A binder to this site on TusA, a sulfurtransferase from Pseudomonadota, had to reconcile two kinds of chemistry. Leucine, isoleucine and proline side chains offered nonpolar surface to bury, but they lay among basic residues, aspartates and loop backbone, whose polar groups are costly to take out of water without a partner.

The target sequence was: MEAKQTLDARGLNCPLPILRTKKSLISLQSGETLKVISTDPGSLKDMSSFCSQTGNELLSSQQQGKDFEFVIRKA

The starting binder was an antibody Fv: VH: EVQLVESGGGLVQPGGSLRLSCAASGFTLSEGGIHWVRQAPGKGLEWVASIYLYNGSTSYADSVKGRFTISADTSKNTAYLQMNSLRAEDTAVYYCARNFFEVSPNDYILTGMDYWGQGTLVTVSS VL: DIQMTQSPSSLSASVGDRVTITCRASQSIDDELAWYQQKPGKAPKLLIYSASTLQSGVPSRFSGSRSGTDFTLTISSLQPEDFATYYCQQDFQRPYTFGQGTKVEIK

Predicted starting complex, target first:
């Protein structure tokens, strides 16, 4: 999936993937998308909760081996 | 004023159990993580366990995994370390500490452990 | 696990000296490194986090820097109250490992 920005958060543990996702979204405009790659299993729940609480849209959530890939549209 | 106060240390026999408490004041536990760090007599610092309340994530050093449990009670603003099956090598001063989610105009940063308790001594000896 | 190799293990210095302590990570940890000062019988005190950000209330003679996986704590002009043991710690991923410490002693 083509995204405006990609955040490589592999190797990071909670809470760093969420904190870095928040930081990356600041630089985007409404409607632009961020791809996040994580290896922290907690990211599945954290990204879903983050998007629900902030109004950002979680467009996809996929697992490829040990990697979790998220695509988030900024609200 | 941010403070952390540990309690519950003491002398215990090998195989015994202790529960440490870390009472927090001046901040809410959900604003970062709570950590236990220990220091054996004359030795360096060793991270033991962490909890992040915002998502309930816990983690443990391999040396304590399966024996120690970190938890928190938000209504009492207190974290705990339940220590079971204690061994002589668990003898140390146990500190609780917090890190924090620092927010600035352009950053969301995880601080280091900016506040520490005074420590509570656990001695595991026959 | 990420190993933090700290050097030197001890040093002797005089008041007014410039002191440099290094810490090497066994893998990339970005800027996720903190420095602590500990005096005998006391809890550690945070000096620097995110490799180079000075903690509030810490004197400006303390500074931190990074070059790749090498991190440096510098005390520009050592004061009597700075004789202590210093630790680095990575908070990139758990377990949040510490360096073994550097004891700074009076010469």
């Amino acid at each position: 999936m083509e995204a405006k920005q990609t955040l490589d958060a592999r190797g990071l543990n909670c809470p760093l993937p969420i904190l870095r996702t928040k930081k990356s979204l600041i630089s985007l405009q409404s409607g632009e998308t961020l791809k996040v790659i994580s290896t922290d299993p907690g990211s599945l729940k954290d990204m879903s909760s983050f998007c629900s609480q902030t109004g950002n849209e979680l467009l996809s959530s996929q697992q490829q081996g040990k990697d979790f890939e998220f695509v988030i549209r900024k609200a | 004023e941010v403070q952390l106060v540990e309690s519950g240390g003491g002398l215990v026999q090998p195989g015994g159990s202790l529960r440490l408490s870390c009472a927090a004041s001046g901040f809410t536990l959900s604003e970062g993580g709570i950590h236990w760090v220990r220091q054996a007599p004359g030795k360096g610092l060793e991270w033991v366990a962490s909890i992040y309340l915002y998502n309930g994530s816990t983690s443990y050093a391999d040396s304590v995994k399966g024996r120690f449990t970190i938890s928190a009670d938000t209504s009492k603003n207190t974290a705990y370390l339940q220590m079971n099956s204690l061994r002589a090598e668990d003898t140390a001063v146990y500190y609780c500490a917090r890190n924090f989610f620092e927010v600035s105009p352009n950053d969301y940063i995880l601080t280091g452990m900016d506040y520490w308790g005074q420590g509570t001594l656990v001695t595991v000896s026959s | 696990d990420i190993q933090m190799t700290q050097s030197p293990s001890s040093l002797s210095a005089s008041v007014g000296d410039r002191v440099t302590i290094t810490c090497r990570a066994s893998q990339s940890i970005d800027d996720e490194l903190a420095w602590y000062q500990q005096k005998p019988g006391k809890a550690p005190k945070l000096l620097i986090y995110s490799a180079s950000t000075l903690q509030s209330g810490v004197p400006s003679r303390f500074s931190g820097s990074r070059s790749g996986t090498d991190f440096t704590l510098t005390i520009s002009s050592l004061q009597p109250e700075d004789f202590a043991t210093y630790y680095c710690q990575q908070d990139f991923q758990r377990p949040y490992t510490f360096g073994q410490g550097t004891k700074v002693e009076i010469k």

Residues are numbered sequentially along each chain. Binder residues are marked heavy or light, and all others belong to TusA. Each mutant was made from, and compared with, the running best. All structures and effects on binding were computed, and none was tested by experiment.

## Mutant 1: heavy 103, light 96

Heavy Val103→Phe was paired with light Tyr96→Glu. The valine had no stable contact, and the tyrosine only grazed Cys14 and Pro15. Relative to the starting design, the pair strengthened the predicted association and became the running best.

Heavy Phe103 lay against Ile18, Leu19 and Lys22, while light Glu96 just reached Asn13. Heavy Tyr108 shifted from Lys22 and Ile26 toward Leu16 and Arg20. The added ring plausibly covered helix surface beyond the reach of valine, although neither replacement was tested alone.

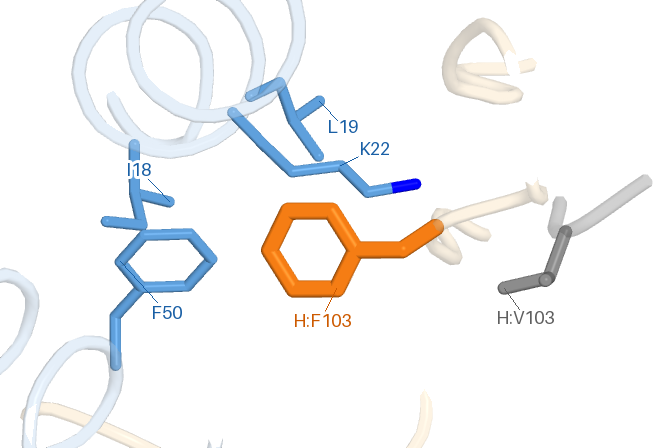
Heavy Val103→Phe near Ile18, Leu19, Lys22 and Phe50, with the earlier binder overlaid on the new pose (old side chain gray, new orange, target blue). The close-ups each come from a single predicted structure, whose polar contacts are dashed; the text counts only contacts that most of the models share.

## Mutant 2: heavy 55, 107 and 108

The replacements were heavy Asn55→Asp, Asp107→Gly and Tyr108→Asn. The asparagine had hydrogen-bonded to Asp46, the aspartate had formed a salt bridge with Lys23, and the tyrosine had spanned Leu16, Leu19, Arg20 and Lys23. For this binder, the modeled association was strongly disfavored.

No reliable pose emerged. Placing a carboxylate beside Asp46, removing an ion pair and losing a broad ring could each have contributed.

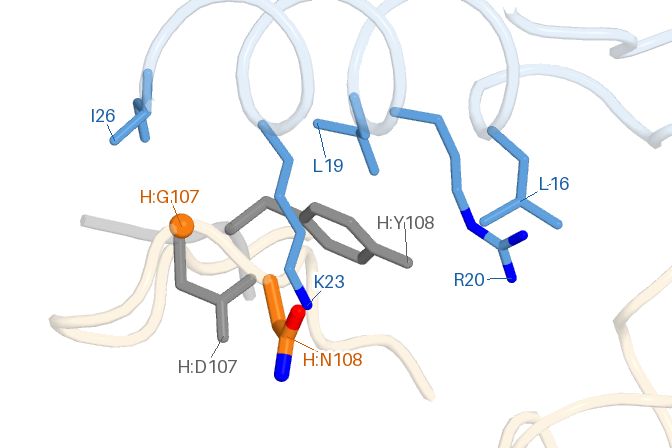
Heavy Tyr108→Asn and Asp107→Gly, overlaid on the earlier pose, with Leu16, Leu19, Arg20 and Lys23.

## Mutant 3: heavy 52 and 55

Heavy Tyr52→Asn changed a ring resting on Cys14 and Pro15, and heavy Asn55→Gln lengthened the amide bonded to Asp46. The computed effect was highly unfavorable for binding.

The binder could not be placed with confidence. Asparagine may have covered the proline poorly, or the longer glutamine may have misaligned its hydrogen bond.

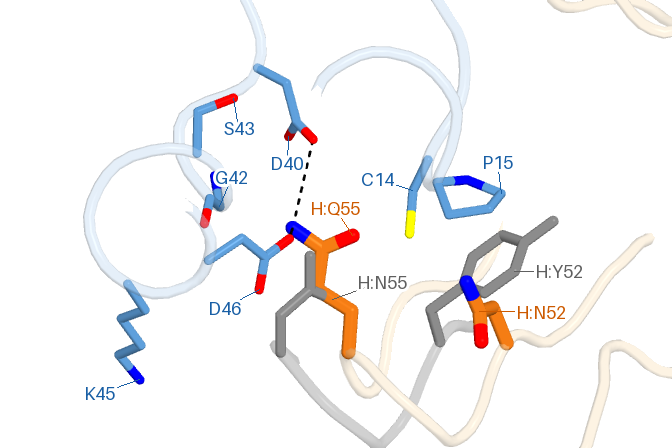
Heavy Asn55→Gln and Tyr52→Asn near Cys14, Pro15 and Asp46.

## Mutant 4: heavy 54 and 101, light 93

Heavy Tyr54→Asn and Phe101→Tyr accompanied light Gln93→Asp. The tyrosine had contacted Cys14, Pro15 and Asp46, the phenylalanine Pro15 and Leu19, and the glutamine Gly11. This sequence was predicted to bind much more loosely.

Its pose was too uncertain to interpret. Both heavy replacements made the surroundings of Pro15 more polar, which may have hindered its burial.

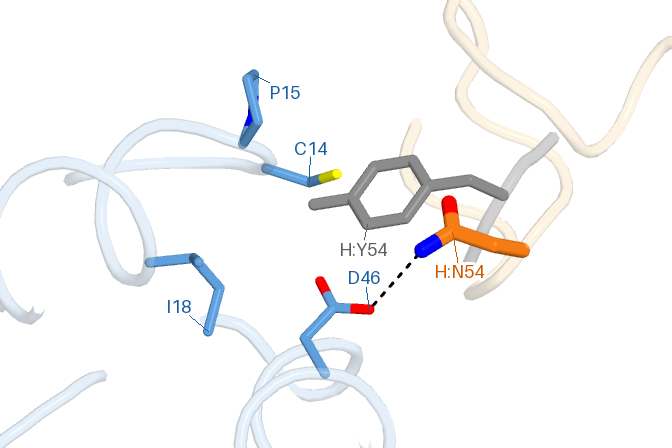
Heavy Tyr54→Asn beside Cys14, Pro15, Ile18 and Asp46.

## Mutant 5: heavy 113, light 92 and 93

Heavy Met113→Phe, at a position without lasting contact, joined light Phe92→Leu and Gln93→Arg. Light Phe92 had touched Leu12 and shared a backbone hydrogen bond with Asn13, and light Gln93 had rested on Gly11. Against the target, this mutant performed better in the model than the running best and was carried forward.

Light Leu92 preserved its predecessor's interactions. Light Arg93 met Leu12, hydrogen-bonded to the Arg10 backbone and used its own backbone to bond to Asn13. A long hydrogen-bond donor probably suited this loop, though the other replacements may have shared in the gain.

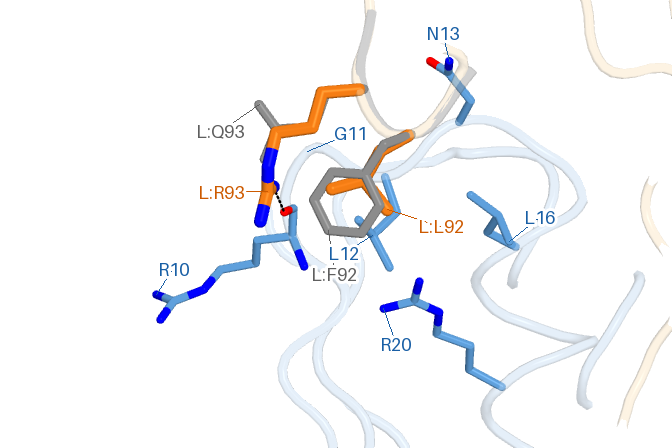
Light Phe92→Leu and Gln93→Arg with Arg10, Gly11, Leu12 and Asn13.

## Mutant 6: heavy 103 and 108, light 91

Heavy Phe103→Gly and Tyr108→Phe were combined with light Asp91→Phe. Both original rings had lain on the helix around Leu19, the tyrosine also hydrogen-bonding to Arg20, while the aspartate had bonded to Asn13. With these applied, predicted binding was reduced.

Heavy Gly103 held no contact, and heavy Phe108 moved to Lys22, Lys23 and Ile26. Light Phe91 kept only the backbone bond to Asn13. Poorer coverage of Leu19 and loss of the Arg20 hydrogen bond were likely costs.

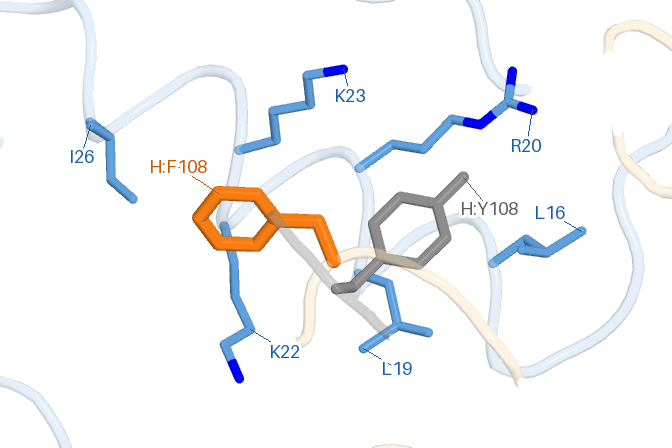
Heavy Tyr108→Phe with Leu16, Leu19, Arg20, Lys22, Lys23 and Ile26.

## Mutant 7: heavy 34 and 57

Heavy Ile34→Met came with heavy Ser57→Arg. The isoleucine had no persistent contact, whereas the serine had touched Cys14 and hydrogen-bonded to Asp40. Relative to the running best, the pair strengthened the modeled association, and both were retained.

Heavy Arg57 formed salt bridges with Asp40 and Asp46 and bonded to the Gly42 backbone, still touching Cys14. Heavy Tyr54 gave up contacts with Cys14, Lys45 and Asp46 and gained Ile18. Since heavy Met34 did not engage the target, charge pairing with the aspartates was the likelier explanation.

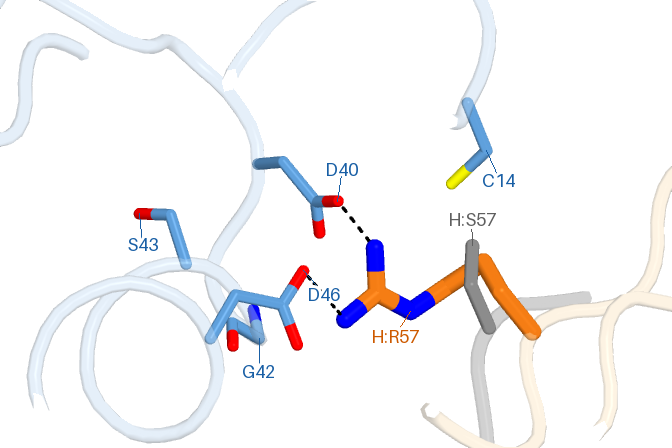
Heavy Ser57→Arg among Cys14, Asp40, Gly42 and Asp46.

## Mutant 8: light 92, 94 and 96

Light Leu92→Phe, Arg94→Trp and Glu96→Trp placed aromatic rings in CDR-L3. The leucine had touched Leu12, it and the arginine had made backbone bonds to Asn13, and the glutamate had grazed Asn13. For this binder, the predicted association was heavily disfavored.

Light Trp94 reached Asn13, Cys14 and Leu16, but those backbone bonds to Asn13 disappeared, and heavy Arg57 lost its Asp46 salt bridge. The combined bulk may have shifted the binder out of register.

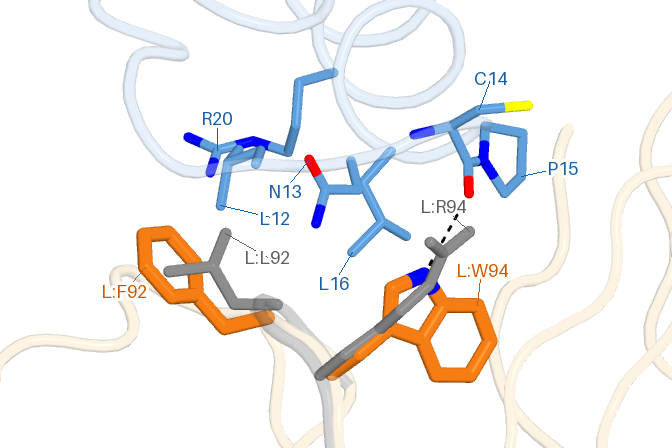
Light Arg94→Trp and Leu92→Phe near Leu12, Asn13, Cys14 and Leu16, with the earlier binder overlaid on the new pose.

## Mutant 9: heavy 108 and 110

Heavy Tyr108→Phe and Leu110→Thr altered residues that had jointly covered Leu16 and Leu19, the leucine also touching Pro15. The computed effect on binding was very unfavorable.

Heavy Phe108 merely brushed Lys22, heavy Thr110 had no stable contact, and heavy Phe103 left Leu19 and Lys22. Much of CDR-H3 apparently lost its seat on the helix, suggesting that these side chains positioned one another.

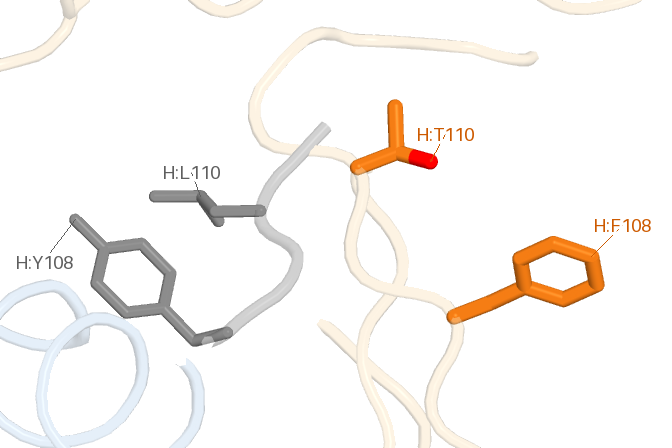
Heavy Tyr108→Phe and Leu110→Thr, with the earlier binder overlaid on the new pose.

## Mutant 10: heavy 57 and 110, light 94

The replacements were heavy Arg57→Met, heavy Leu110→Ala and light Arg94→Leu. The old residues had, respectively, paired with Asp40 and Asp46, covered Pro15, Leu16 and Leu19, and made a backbone bond to Asn13. This sequence was expected to bind far more loosely.

Heavy Met57 touched only Pro41, heavy Ala110 scarcely reached Leu19, and light Leu94 met Asn13 without the hydrogen bond. Lost salt bridges and reduced nonpolar burial probably compounded each other.

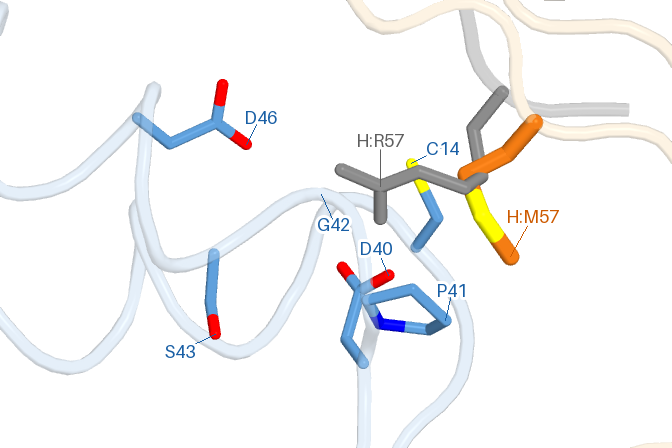
Heavy Arg57→Met with Asp40, Pro41, Gly42 and Asp46.

## Mutant 11: heavy 54 and 57, light 93

Heavy Tyr54→Asp and Arg57→Ala were joined by light Arg93→Tyr. The tyrosine had rested on Pro15 and Ile18, heavy Arg57 had bridged the target's aspartates, and light Arg93 had bonded to Arg10 and Asn13. The mutant performed far worse in the model than the running best.

No dependable pose was obtained. Removing a positive charge while adding a negative one near Asp40 and Asp46 may have turned attraction into repulsion.

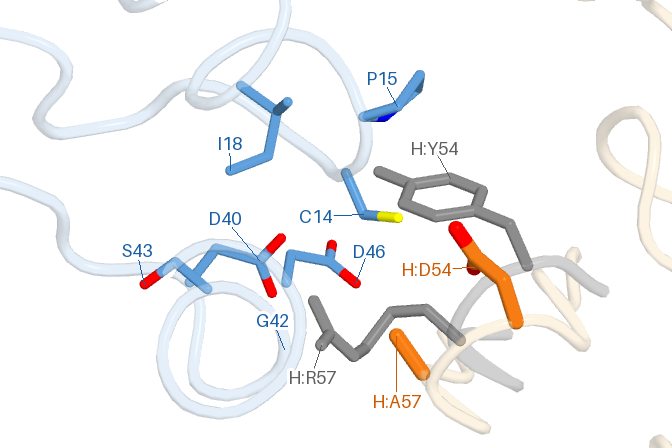
Heavy Arg57→Ala and Tyr54→Asp near Pro15, Ile18, Asp40 and Asp46.

## Mutant 12: heavy 101, light 93

Heavy Phe101→Met replaced the ring on Pro15 and Leu19, and light Arg93→Thr shortened the side chain bonded to the Arg10 backbone. With both applied, predicted binding was greatly reduced.

Heavy Met101 retained only Pro15, and light Thr93 only its backbone bond to Asn13. Heavy Tyr52 and Arg57 also lost hydrogen bonds. Methionine perhaps lacked the breadth of the ring, and threonine the reach of arginine.

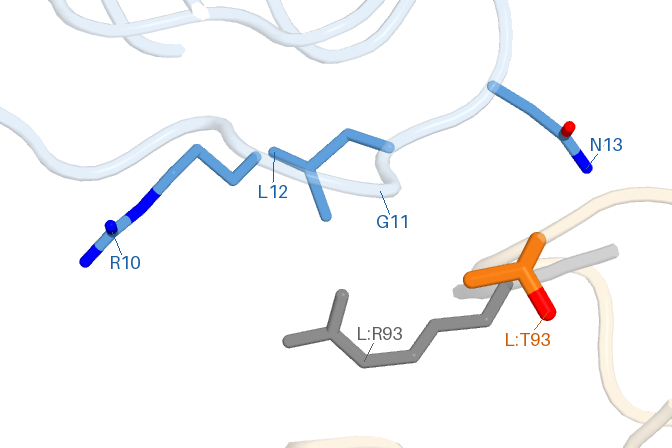
Light Arg93→Thr beside Arg10, Gly11, Leu12 and Asn13.

## Mutant 13: heavy 52, light 32

Heavy Tyr52→Trp enlarged the ring on Cys14 and Pro15, while light Glu32→Trp replaced a residue that had touched Leu16 and paired with Arg20. Relative to the running best, these markedly weakened the computed association.

Heavy Trp52 reproduced the tyrosine's contacts, and light Trp32 kept Leu16 but lost the salt bridge. That loss was a plausible cause, although contacts with Gly42, Ile18 and Asn13 also lapsed elsewhere, perhaps through crowding.

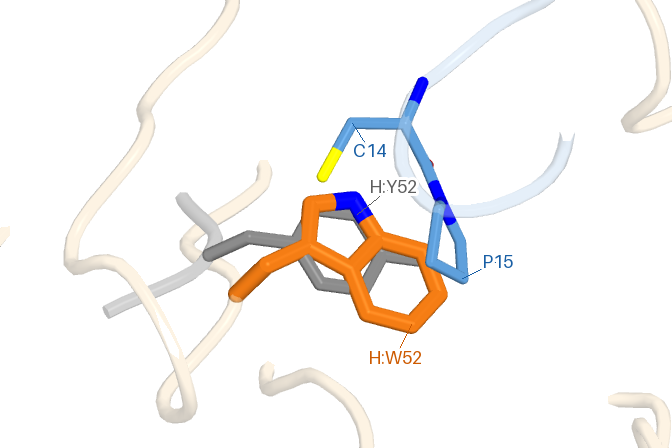
Heavy Tyr52→Trp with Cys14 and Pro15.

## Mutant 14: heavy 57 and 101, light 94

Heavy Arg57→Pro, heavy Phe101→Lys and light Arg94→Gln changed, respectively, the partner of Asp40 and Asp46, a ring over Pro15 and Leu19, and a backbone link to Asn13. For this binder, the modeled association was strongly disfavored.

The pose remained unresolved. Proline could form no salt bridge and may have distorted CDR-H2, while lysine would have brought charge onto nonpolar surface.

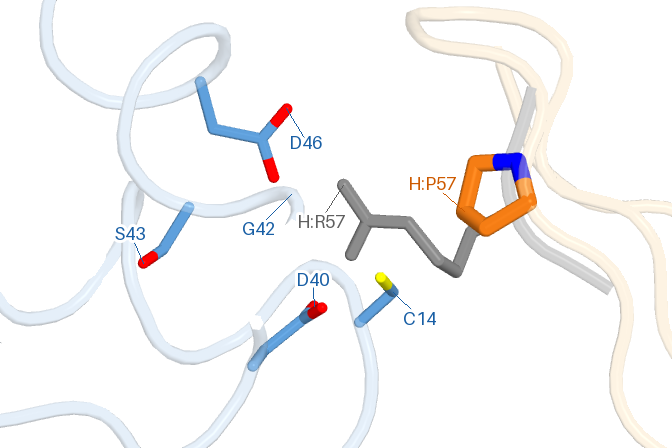
Heavy Arg57→Pro, overlaid on the earlier pose, with Cys14, Asp40, Gly42 and Asp46.

## Mutant 15: heavy 57 and 106, light 93

Heavy Arg57→Ser and light Arg93→Gln restored starting residues, alongside heavy Asn106→Asp. The arginines had engaged the target's aspartates and the Arg10 backbone, respectively, and the asparagine had grazed Ile26. The predicted effect was unfavorable for binding.

Heavy Ser57 touched only Cys14 and light Gln93 only Gly11, while heavy Asp106 still grazed Ile26. Heavy Tyr54 recovered its hydrogen bond to Asp46, apparently without compensating. The result supported a role for the arginines but did not separate them.

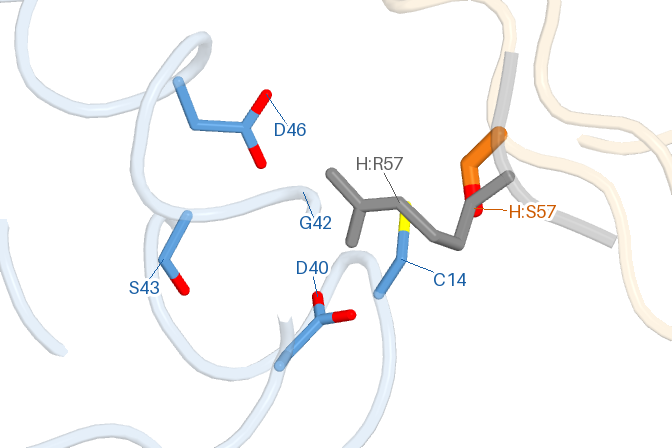
Heavy Arg57→Ser near Cys14, Asp40, Gly42 and Asp46.

## Mutant 16: heavy 104, light 91 and 94

Heavy Ser104→Ala accompanied light Asp91→Arg and Arg94→Gly. The serine had brushed Lys22, and both light residues had bonded to Asn13 through their backbones. This sequence was predicted to bind more tightly and became the running best.

The backbone bonds persisted, and heavy Ala104 lightly touched Lys22 and Ile26. These contacts did not explain the gain, but they suggested that neither original light side chain was needed to hold Asn13.

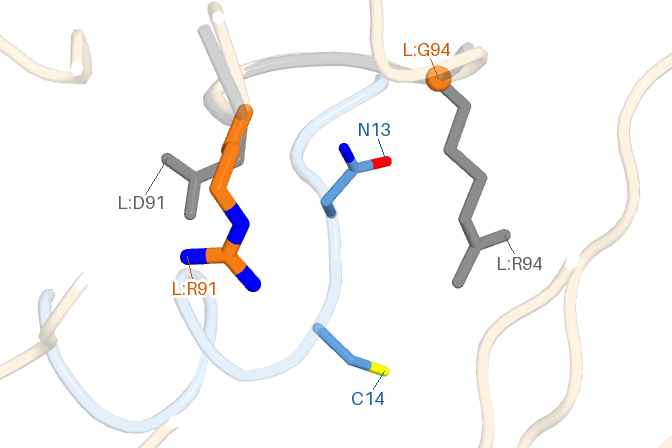
Light Arg94→Gly and Asp91→Arg beside Asn13 and Cys14.

## Mutant 17: heavy 103 and 110

Heavy Phe103→Ala removed the ring on Ile18, Leu19, Lys22 and Phe50, and heavy Leu110→Asp replaced the side chain covering Pro15, Leu16 and Leu19. Against the target, the mutant was predicted to perform worse than the running best.

Heavy Ala103 made only a backbone bond to Lys22, heavy Asp110 lost Leu16, and heavy Asp107 parted from Lys23. A smaller nonpolar contact and a carboxylate against hydrophobic residues probably both counted.

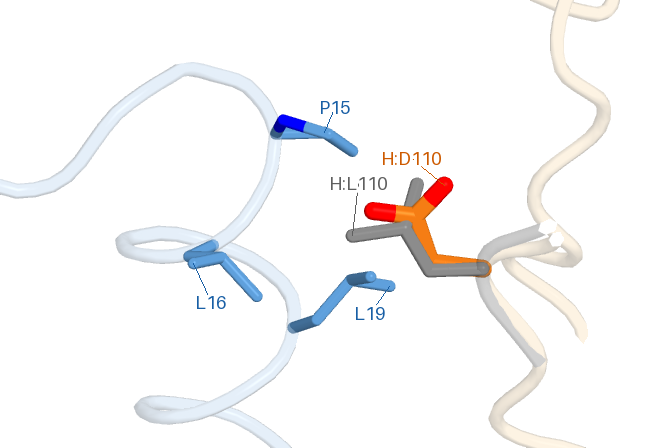
Heavy Leu110→Asp with Pro15, Leu16 and Leu19.

## The resulting design

Mutant 16 was the best overall, with predicted binding far better than at the start. It carried heavy Ile34→Met, Ser57→Arg, Val103→Phe, Ser104→Ala and Met113→Phe, together with light Asp91→Arg, Phe92→Leu, Gln93→Arg, Arg94→Gly and Tyr96→Glu.

Its sequence was: VH: EVQLVESGGGLVQPGGSLRLSCAASGFTLSEGGMHWVRQAPGKGLEWVASIYLYNGRTSYADSVKGRFTISADTSKNTAYLQMNSLRAEDTAVYYCARNFFEFAPNDYILTGFDYWGQGTLVTVSS VL: DIQMTQSPSSLSASVGDRVTITCRASQSIDDELAWYQQKPGKAPKLLIYSASTLQSGVPSRFSGSRSGTDFTLTISSLQPEDFATYYCQQRLRGPETFGQGTKVEIK

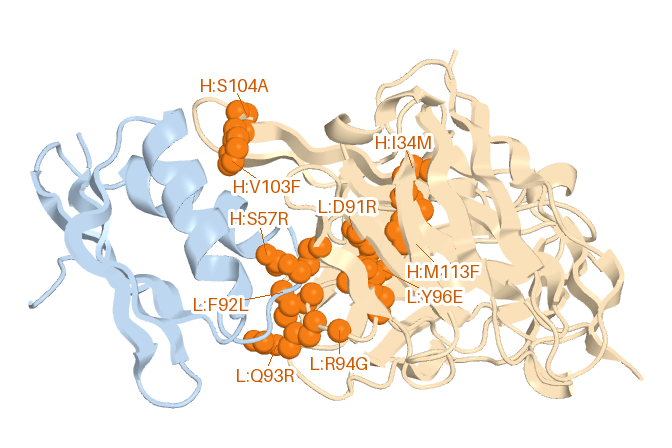
The final complex, with the target pale blue, the binder pale orange and side chains that differ from the start as orange spheres.

Because replacements were always made in groups, the preferences of individual positions remained inferences. The predictions favored a nonpolar cover over Pro15, Leu16, Ile18 and Leu19, built from tyrosines at heavy 52, 54 and 108, phenylalanines at heavy 101 and 103, and leucine at heavy 110. Around it they favored complementary polar groups: arginine at heavy 57 for Asp40 and Asp46, a neutral amide at heavy 55 for Asp46, and carboxylates at light 30 and 32 for Arg20 and at heavy 107 for Lys23. Arginine suited light 93, where it reached the Arg10 backbone, whereas light 91, 92 and 94 held Asn13 through their own backbones and admitted some change of side chain.

The predictions disfavored combinations that shrank or charged the nonpolar cover, removed the hydroxyl at heavy 108, broke the surrounding salt bridges, placed carboxylates near the target's aspartates, or crowded CDR-L3 with large aromatic rings.